Side-chain replacements in a minibinder against a TlpA family disulfide reductase

The starting design was a 64-residue minibinder, modelled with its second and third helices lying against a largely loop-built surface of a TlpA family protein disulfide reductase from Candidatus Marinimicrobia. All structures and outcomes here were computed, and none was confirmed by experiment.

Target sequence: MHQVINRVLIFSIALFIFDGELFSQEKARRIQLSDIAGNRYDLERLLEKGPVLLDFWATWCNPCKEYFPHLERMHNKYEDNGLSIIGINEDGPRNKRKIRSFLRSLNISFPILIDETAEVMSDYGVYSLPTWFLIAKDGSIIKIHKGYIRGDEILLENEIRSLLFDSDDS

Starting binder sequence: MSLPDEMRRMIDRLEENEDYRADGRSFRKRLRLMEKHGAAREDFEDLHEAIREDVREMEEEERR

This is the structural model for those sequences.
């Protein structure tokens, strides 16, 4: 009887602490978007493979051209370890030609999803570009990074490596 | 006239054209987000140029 009561109390305390931890650690909102070719993507399915880096960008985002080659390198280096890099394009409707031209000029191969209505931008509270969200496999938002200066990609890669290769191999 | 007010007028113009109404709604939402969160002037200037280009394209098509 006492052990059952103690386990219930511990379970209740863990739920409270667990709820408080979840309250302080945001979860990624649902994303269902298509790329420029019309292929559908679902963030929940991408997270089944591992962590996701969301990159909110636009062709009129001046710093985006500078860091995209670094994202392509990380895509190629870590895709087989479960990393998904996903660009969320914020140009708006009618800009698919500009998007294709941008991606082609930089040889970008990671998926670019089209947020035509800015619904995803709004759901994530994004108001400046670029903005990165690093999302763990369980959907927890680990890091939000706004803007870009040279060298930020090094810090980003360290975070990605921590998520992929941490000793917590569940 | 403030930069956001000028941008709203351009967005209104896009929404008058049925083929560009979705563009206008999309830009309006982006502008509202920037205003709500206090985006930097550079963010507004970048969006303003994107809107202007869309309006220019629309007006060229209307002249056909």
């Amino acid at each position: 009887m006492h052990q059952v009561i103690n386990r219930v109390l511990i379970f209740s305390i863990a739920l409270f602490i667990f709820d408080g931890e979840l309250f302080s650690q945001e979860k990624a909102r649902r994303i269902q978007l298509s790329d420029i070719a019309g292929n559908r993507y679902d963030l929940e399915r991408l997270l089944e493979k591992g962590p996701v880096l969301l990159d909110f960008w636009a062709t009129w985002c001046n710093p985006c051209k500078e860091y995209f080659p670094h994202l392509e390198r990380m895509h190629n280096k870590y895709e087989d370890n479960g990393l998904s890099i996903i660009g969320i394009n914020e140009d708006g409707p009618r800009n698919k030609r500009k998007i294709r031209s941008f991606l082609r000029s930089l040889n970008i191969s990671f998926p670019i999803l089209i947020d035509e209505t800015a619904e995803v931008m709004s759901d994530y509270g994004v108001y400046s570009l670029p903005t990165w969200f690093l999302i763990a496999k369980d959907g927890s938002i680990i890091k939000i990074h706004k803007g870009y200066i040279r060298g930020d990609e090094i810090l980003l890669e360290n975070e990605i490596r921590s998520l992929l290769f941490d000793s917590d191999d569940s | 006239m403030s930069l956001p007010d000028e941008m709203r007028r351009m967005i209104d113009r896009l929404e008058e054209n049925e083929d560009y109404r979705a563009d206008g709604r999309s830009f309006r939402k982006r502008l509202r987000l920037m205003e709500k969160h206090g985006a930097a002037r550079e963010d507004f200037e970048d969006l303003h140029e994107a809107i202007r280009e869309d309006v220019r394209e629309m007006e060229e098509e209307e002249r056909r």

In the loop before helix 2, binder Asp19 and Tyr20 met target Arg94. On helix 2, binder Asp23 formed a salt bridge with the same arginine, Ser26 hydrogen-bonded to the backbone of target Glu116, and Lys29 rested on target Ala118. Further along, binder Arg30 paired with target Glu90, Leu33 lay against target Met121 and Ser122, and His37 met target Tyr127.

On helix 3, binder Asp43 touched target Ser128, while Asp46, Leu47 and Ala50 gathered around target Trp60. Binder Glu53 and Glu57 formed salt bridges with target Lys98. Each candidate carried one replacement and was compared with the parent sequence, meaning the best design up to that point.

Adding p.Met34Trp to the binder was predicted to make binding far weaker. Met34, on helix 2, had only grazed target Tyr127, whereas tryptophan lay against target Met121, Tyr127 and Leu129. An indole ring seems well suited to such hydrophobic neighbors, so the contacts did not explain the loss. Touching more of the target was no guarantee of a better design.

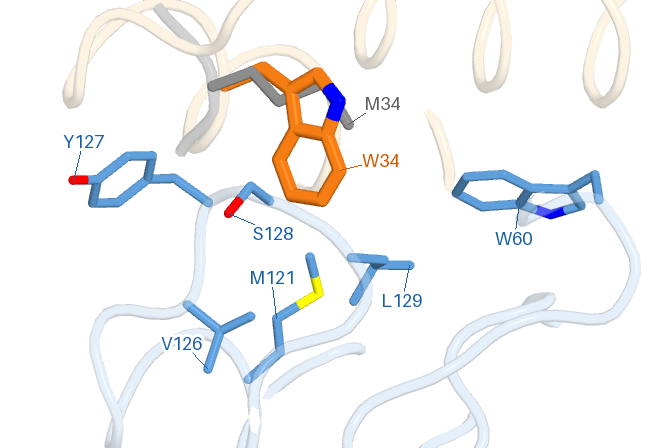
Binder p.Met34Trp near target Met121, Tyr127 and Leu129, with the old side chain in gray, the new one in orange and target residues in blue. These views use one predicted model apiece and draw its polar contacts as dashes; the text follows the consensus of the predictions, so the two can differ.

In the model, p.Arg30Phe rendered the binder less sticky toward the target. Arg30, on helix 2, had formed a salt bridge with target Glu90 and hydrogen bonds to the backbone of target Glu90 and Asp115. Phenylalanine traded these for packing against target Trp60, Met121, Tyr127, Ser128 and Leu129. Contacts also appeared elsewhere, including a hydrogen bond from binder Tyr20 to target Arg94, but binder Asp23 lost its salt bridge to that arginine and its contact with target Pro93. The gains may not have repaid the losses.

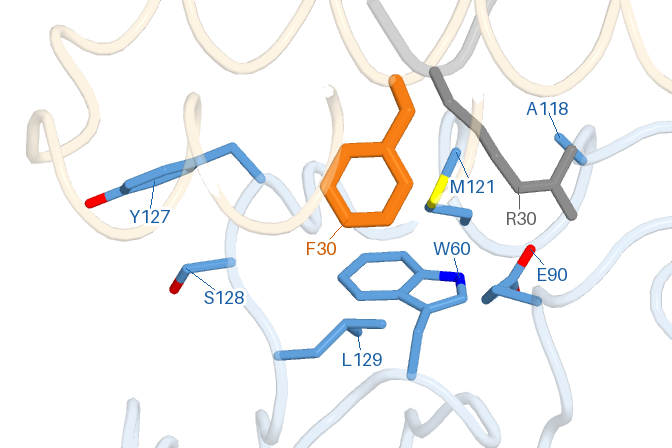
Binder p.Arg30Phe among target Trp60, Glu90, Met121, Tyr127 and Leu129.

With p.Asp46Val in place, binding was expected to fall sharply relative to the parent sequence. Both side chains sat against target Trp60 from helix 3, so the contacts offered no explanation. Valine branches close to the backbone and carries no charge, and either property might have been unwelcome here.

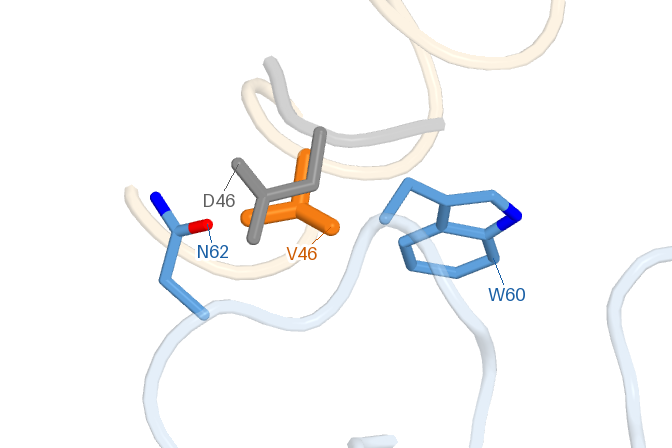
Binder p.Asp46Val beside target Trp60 and Asn62.

The p.Tyr20Glu candidate was predicted to engage the target far less strongly than the parent sequence did. From the binder loop, Tyr20 had leaned on target Arg94, but the glutamate variant could not be placed reliably. Although glutamate offers arginine an opposite charge, the broad face of an aromatic ring may have been more useful.

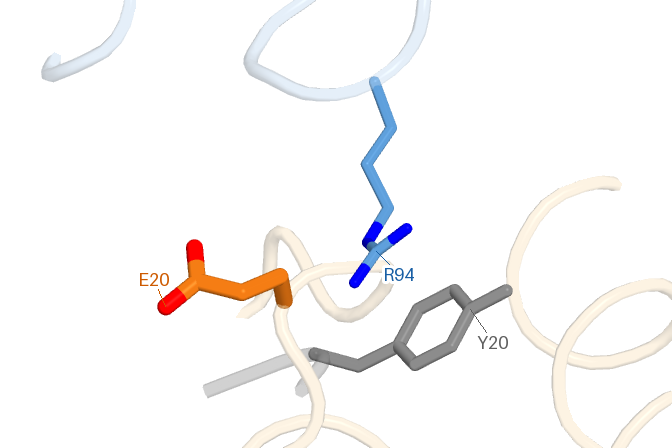
Binder p.Tyr20Glu near target Arg94, with the variant laid onto the earlier design's pose.

For p.Asp23Gln, the computed binding outlook was positive. Asp23, early in helix 2, had touched target Pro93 and formed a salt bridge with target Arg94. Glutamine instead hydrogen-bonded to the backbone of target Asp91 and Arg94, bonded to target Asn95, and lay against target Gly92 and Arg94. Its longer, neutral side chain can both donate and accept hydrogen bonds, which probably suited this loop.

Elsewhere, binder Tyr20 and Asp54 gained hydrogen bonds to target Arg94 and Asn95, respectively, and binder Arg30 reached target Met121. The replacement was carried forward into the parent sequence.

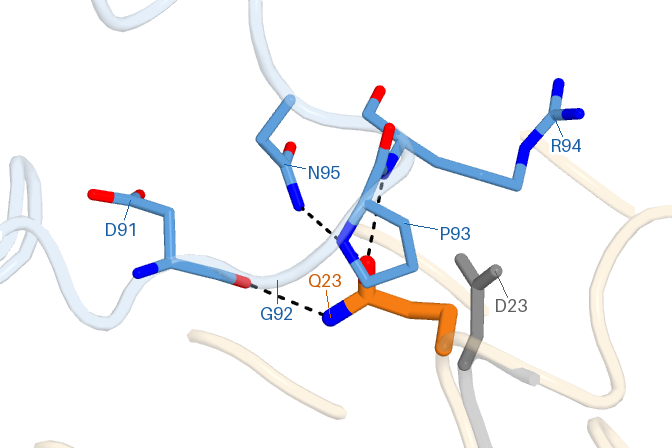
Binder p.Asp23Gln with target Asp91, Gly92, Pro93, Arg94 and Asn95.

Introducing p.Lys29Leu was predicted to weaken binding greatly. In the new parent sequence, Lys29 on helix 2 rested on target Ala118 and formed a salt bridge with target Glu119. With leucine, the binder's position became uncertain. Losing the positive charge near a target glutamate was one possible cause.

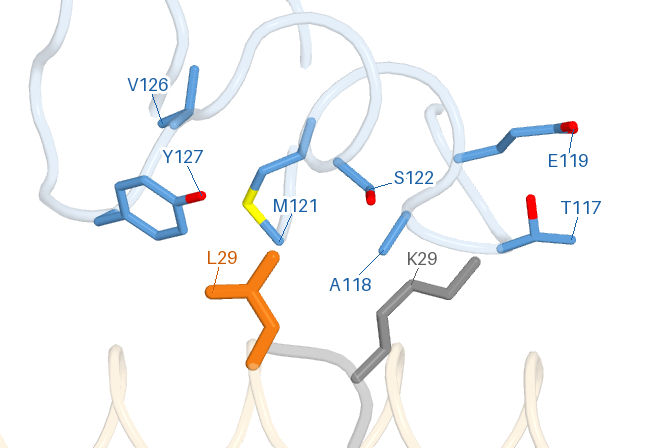
Binder p.Lys29Leu near target Thr117, Ala118, Glu119 and Met121.

As modelled, p.Leu33Asn left the binder about as sticky toward the target as before. Leu33, on helix 2, had covered target Met121 and Ser122. Asparagine kept the methionine contact and added a hydrogen bond to the backbone of target Val126, which may have offset the reduced packing. With no clear gain, leucine stayed.

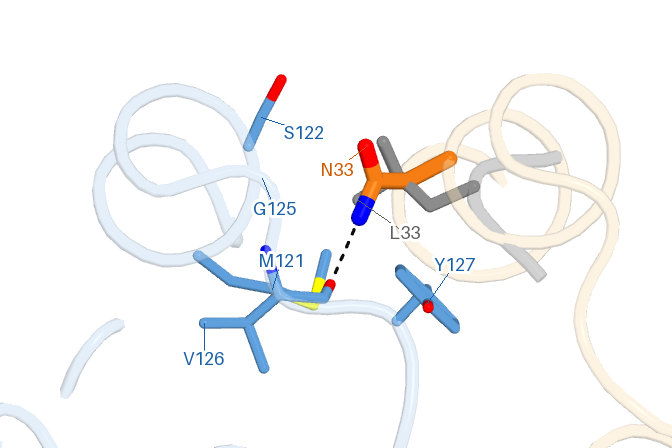
Binder p.Leu33Asn beside target Met121, Ser122 and Val126.

Once p.His37Leu was introduced, binding was expected to drop far below that of the parent sequence. His37, late in helix 2, had lain against target Tyr127, and the leucine variant yielded no dependable arrangement. The flat shape or polarity of histidine may have served this site in a way that plain hydrophobic bulk could not.

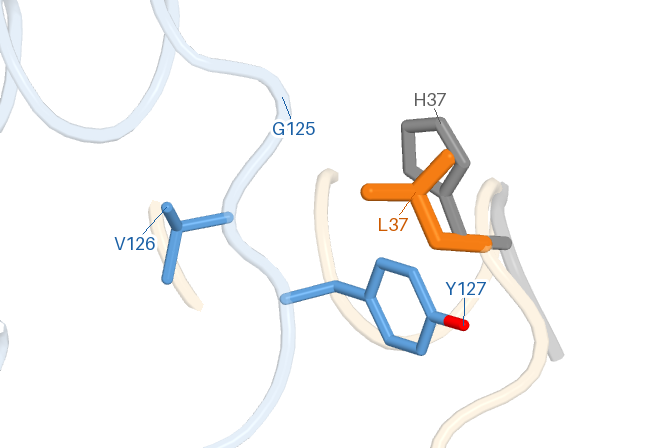
Binder p.His37Leu near target Gly125, Val126 and Tyr127, with the variant laid onto the earlier design's pose.

In the prediction, the p.Glu53Asp candidate engaged the target about as strongly as the parent sequence did. Glu53, on helix 3, had formed a salt bridge with target Lys98, which the shorter aspartate scarcely reached. Binder Arg30 also lost contact with target Met121. The nearby binder Glu57 may have been partner enough for the lysine. The replacement was not kept.

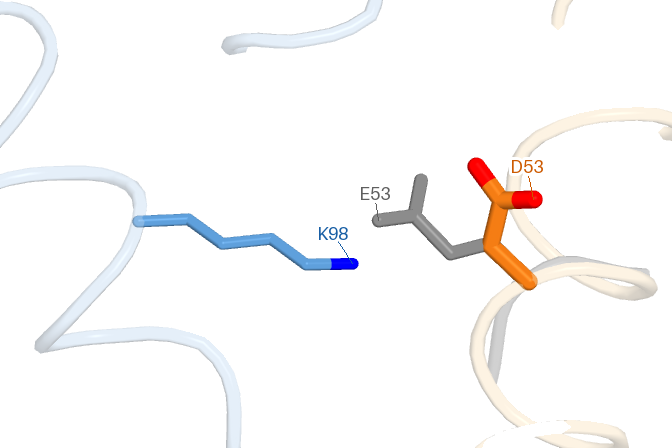
Binder p.Glu53Asp with target Lys98.

The predicted binding outlook for p.Phe27Arg was strongly negative. Phe27, on helix 2, had only brushed target Asp91, and the arginine variant could not be positioned with confidence. So slight a contact hardly explained the result. Phenylalanine may instead have supported the binder's own fold, a role that a charged side chain would fill poorly.

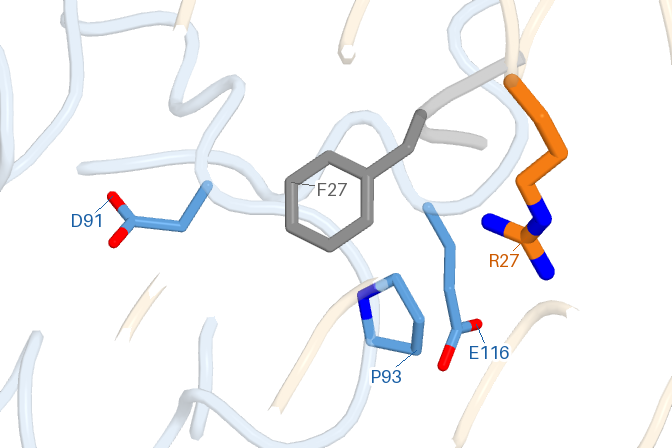
Binder p.Phe27Arg near target Asp91, Pro93 and Glu116.

Adding p.Ala39Tyr was expected to make binding much weaker. Ala39, in the loop between helices 2 and 3, had been in marginal contact with target Tyr127. The new tyrosine found no consistent partner on the target despite its size, suggesting that this turn accommodated a small residue more easily.

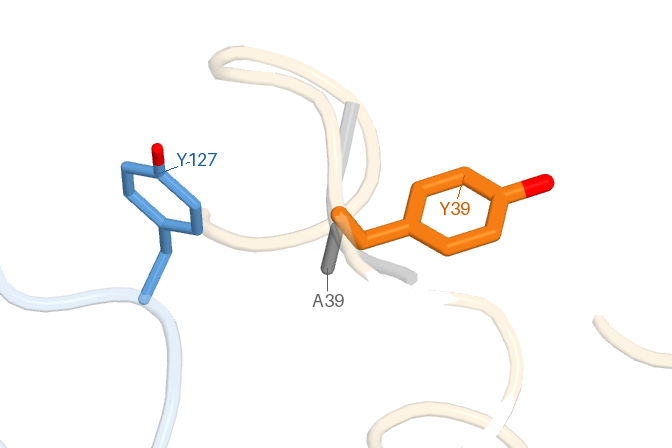
Binder p.Ala39Tyr beside target Tyr127.

In the model, p.Arg30His rendered the binder stickier toward the target. In the parent sequence, Arg30 touched target Trp60 and Met121 and held target Glu90 through a salt bridge and a backbone hydrogen bond. Histidine gave up the glutamate and settled against target Trp60, Met121 and Leu129, while binder Leu33 and Ala39 gained packing against target Tyr127.

A compact ring may have let this end of the binder sit more snugly. Being aromatic was apparently not enough, since phenylalanine had fared worse here. Histidine is smaller and more polar, but it was also tested alongside Gln23, so the comparison was indirect. The parent sequence now carried p.Asp23Gln + p.Arg30His.

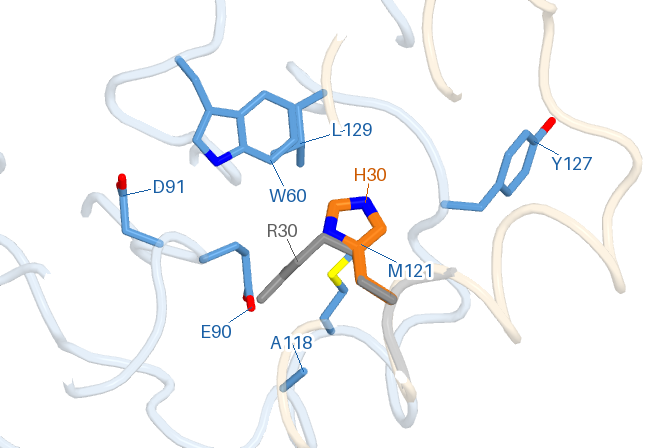
Binder p.Arg30His among target Trp60, Glu90, Met121 and Leu129.

With p.Lys36Leu, binding was expected to decrease steeply relative to the parent sequence. Lys36, on helix 2, had made no lasting contact with the target. Leucine reached target Tyr127, but the binder as a whole sat differently. The new contact may therefore have come at the cost of a more favorable overall fit.

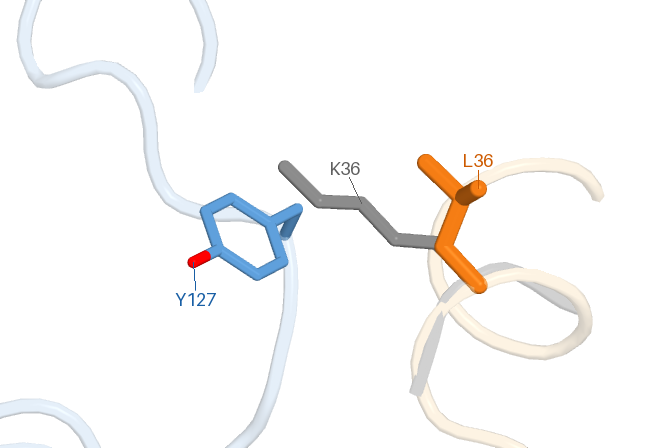
Binder p.Lys36Leu near target Tyr127, with the old binder laid onto the new pose.

The p.Leu47Phe candidate was modelled as engaging the target much less strongly than the parent sequence did. Leu47, on helix 3, had pressed against target Trp60. With phenylalanine, the binder took up another position, in which the ring merely skimmed target Asp91. The larger, stiffer side chain probably did not fit the space beside the tryptophan.

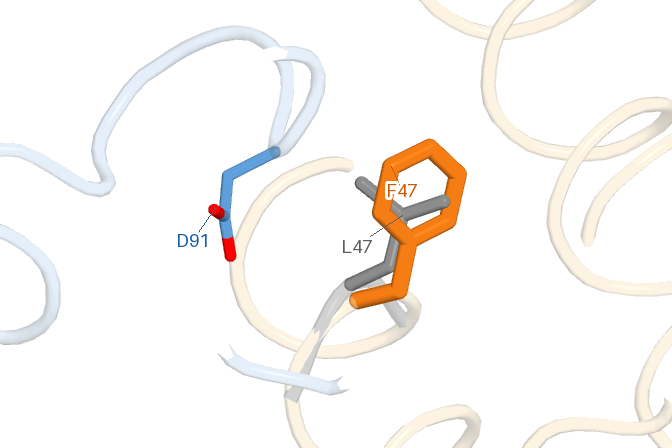
Binder p.Leu47Phe near target Asp91, with the old binder laid onto the new pose.

For p.Ala39Glu, the computed binding outlook was negative. By this stage, Ala39 in the binder loop rested against target Tyr127, whereas glutamate held no stable contact with the target. The loss was milder than with tyrosine on the earlier parent sequence, but both results were consistent with a preference for a small side chain.

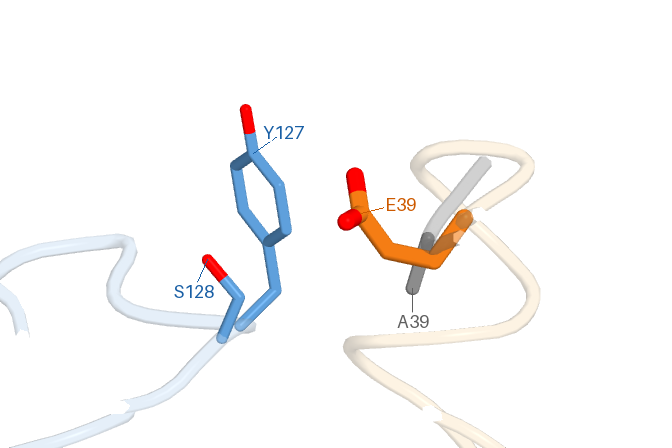
Binder p.Ala39Glu beside target Tyr127 and Ser128.

Adding p.Lys29Leu, this time to the parent sequence containing His30, was predicted to make binding far weaker. Lysine and leucine both touched target Ala118, but the binder adopted a different placement. Here Lys29 had shown no salt bridge to target Glu119, so loss of that bond could not account for both results. A broader need for a charged or polar group at this part of helix 2 remained plausible.

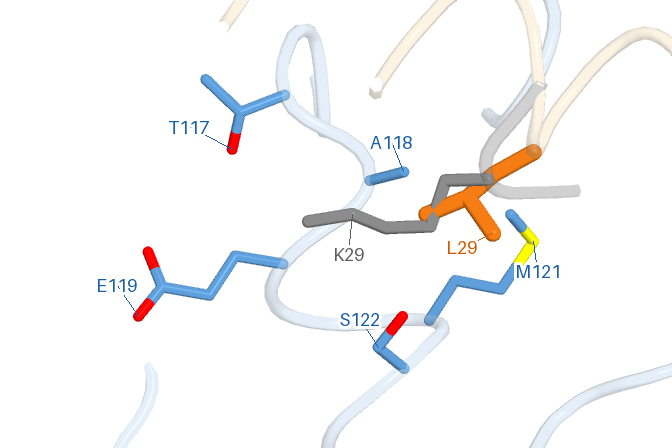
Binder p.Lys29Leu with target Thr117, Ala118, Glu119, Met121 and Ser122.

As modelled, p.Gln23Asp, which restored the starting residue, rendered the binder less sticky toward the target. Aspartate retained packing against target Gly92 and Arg94, along with hydrogen bonds to target Asn95 and the Arg94 backbone, but lost the bond to the backbone of target Asp91. Binder Ser26 let go of the target Glu116 backbone, and binder Asp54 lost its bonds to target Asn95 and Lys98.

New contacts from binder Ala22 to target Pro93 and from binder His30 to the target Tyr127 backbone apparently did not compensate. Glutamine was thus favored with either arginine or histidine at binder position 30, and it stayed.

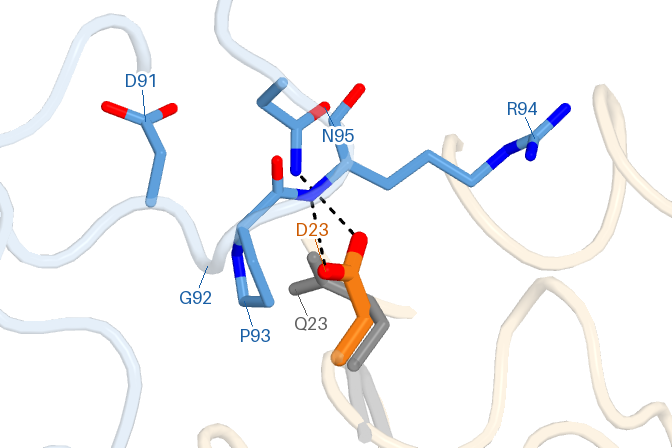
Binder p.Gln23Asp with target Asp91, Gly92, Pro93, Arg94 and Asn95.

The best design overall carried p.Asp23Gln + p.Arg30His. It was predicted to bind far better than the starting design, and its interface was modelled with confidence.

Final binder sequence: MSLPDEMRRMIDRLEENEDYRAQGRSFRKHLRLMEKHGAAREDFEDLHEAIREDVREMEEEERR

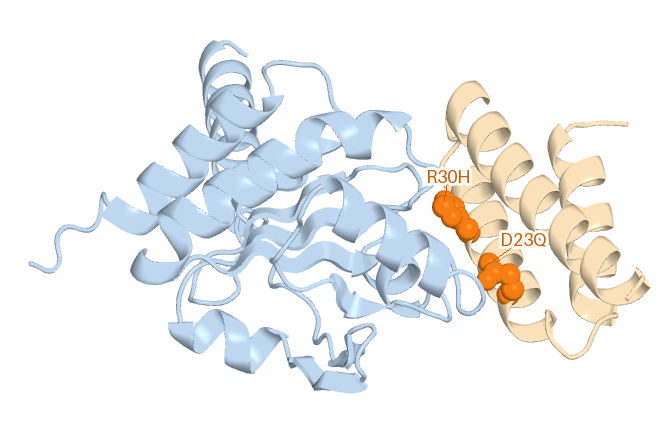
The whole final complex, with the target in pale blue, the binder in pale orange and the side chains from p.Asp23Gln + p.Arg30His as orange spheres.

Taken together, the predictions favored a binder that matched different chemistry to different parts of this target. The target loop from Asp91 to Asn95 was best served by a neutral amide at binder position 23, able to bond to its backbone, with the aromatic binder Tyr20 alongside target Arg94. The hydrophobic patch of target Trp60, Met121 and Leu129 favored a compact, polar ring at binder position 30, even at the price of a salt bridge.

Around these, the predictions favored keeping binder His37 and a small Ala39 against target Tyr127, binder Asp46 and Leu47 against target Trp60, and binder Lys29 over target Ala118. Acidic residues on helix 3 complemented target Lys98 and Arg94. There was some freedom at binder position 53, which accepted a shorter acid, and at position 33, which accepted asparagine. The changes to avoid were larger side chains at binder positions 34, 39 and 47, leucine at 29, 36 and 37, valine at 46, and charged residues in place of the aromatic rings at 20 and 27.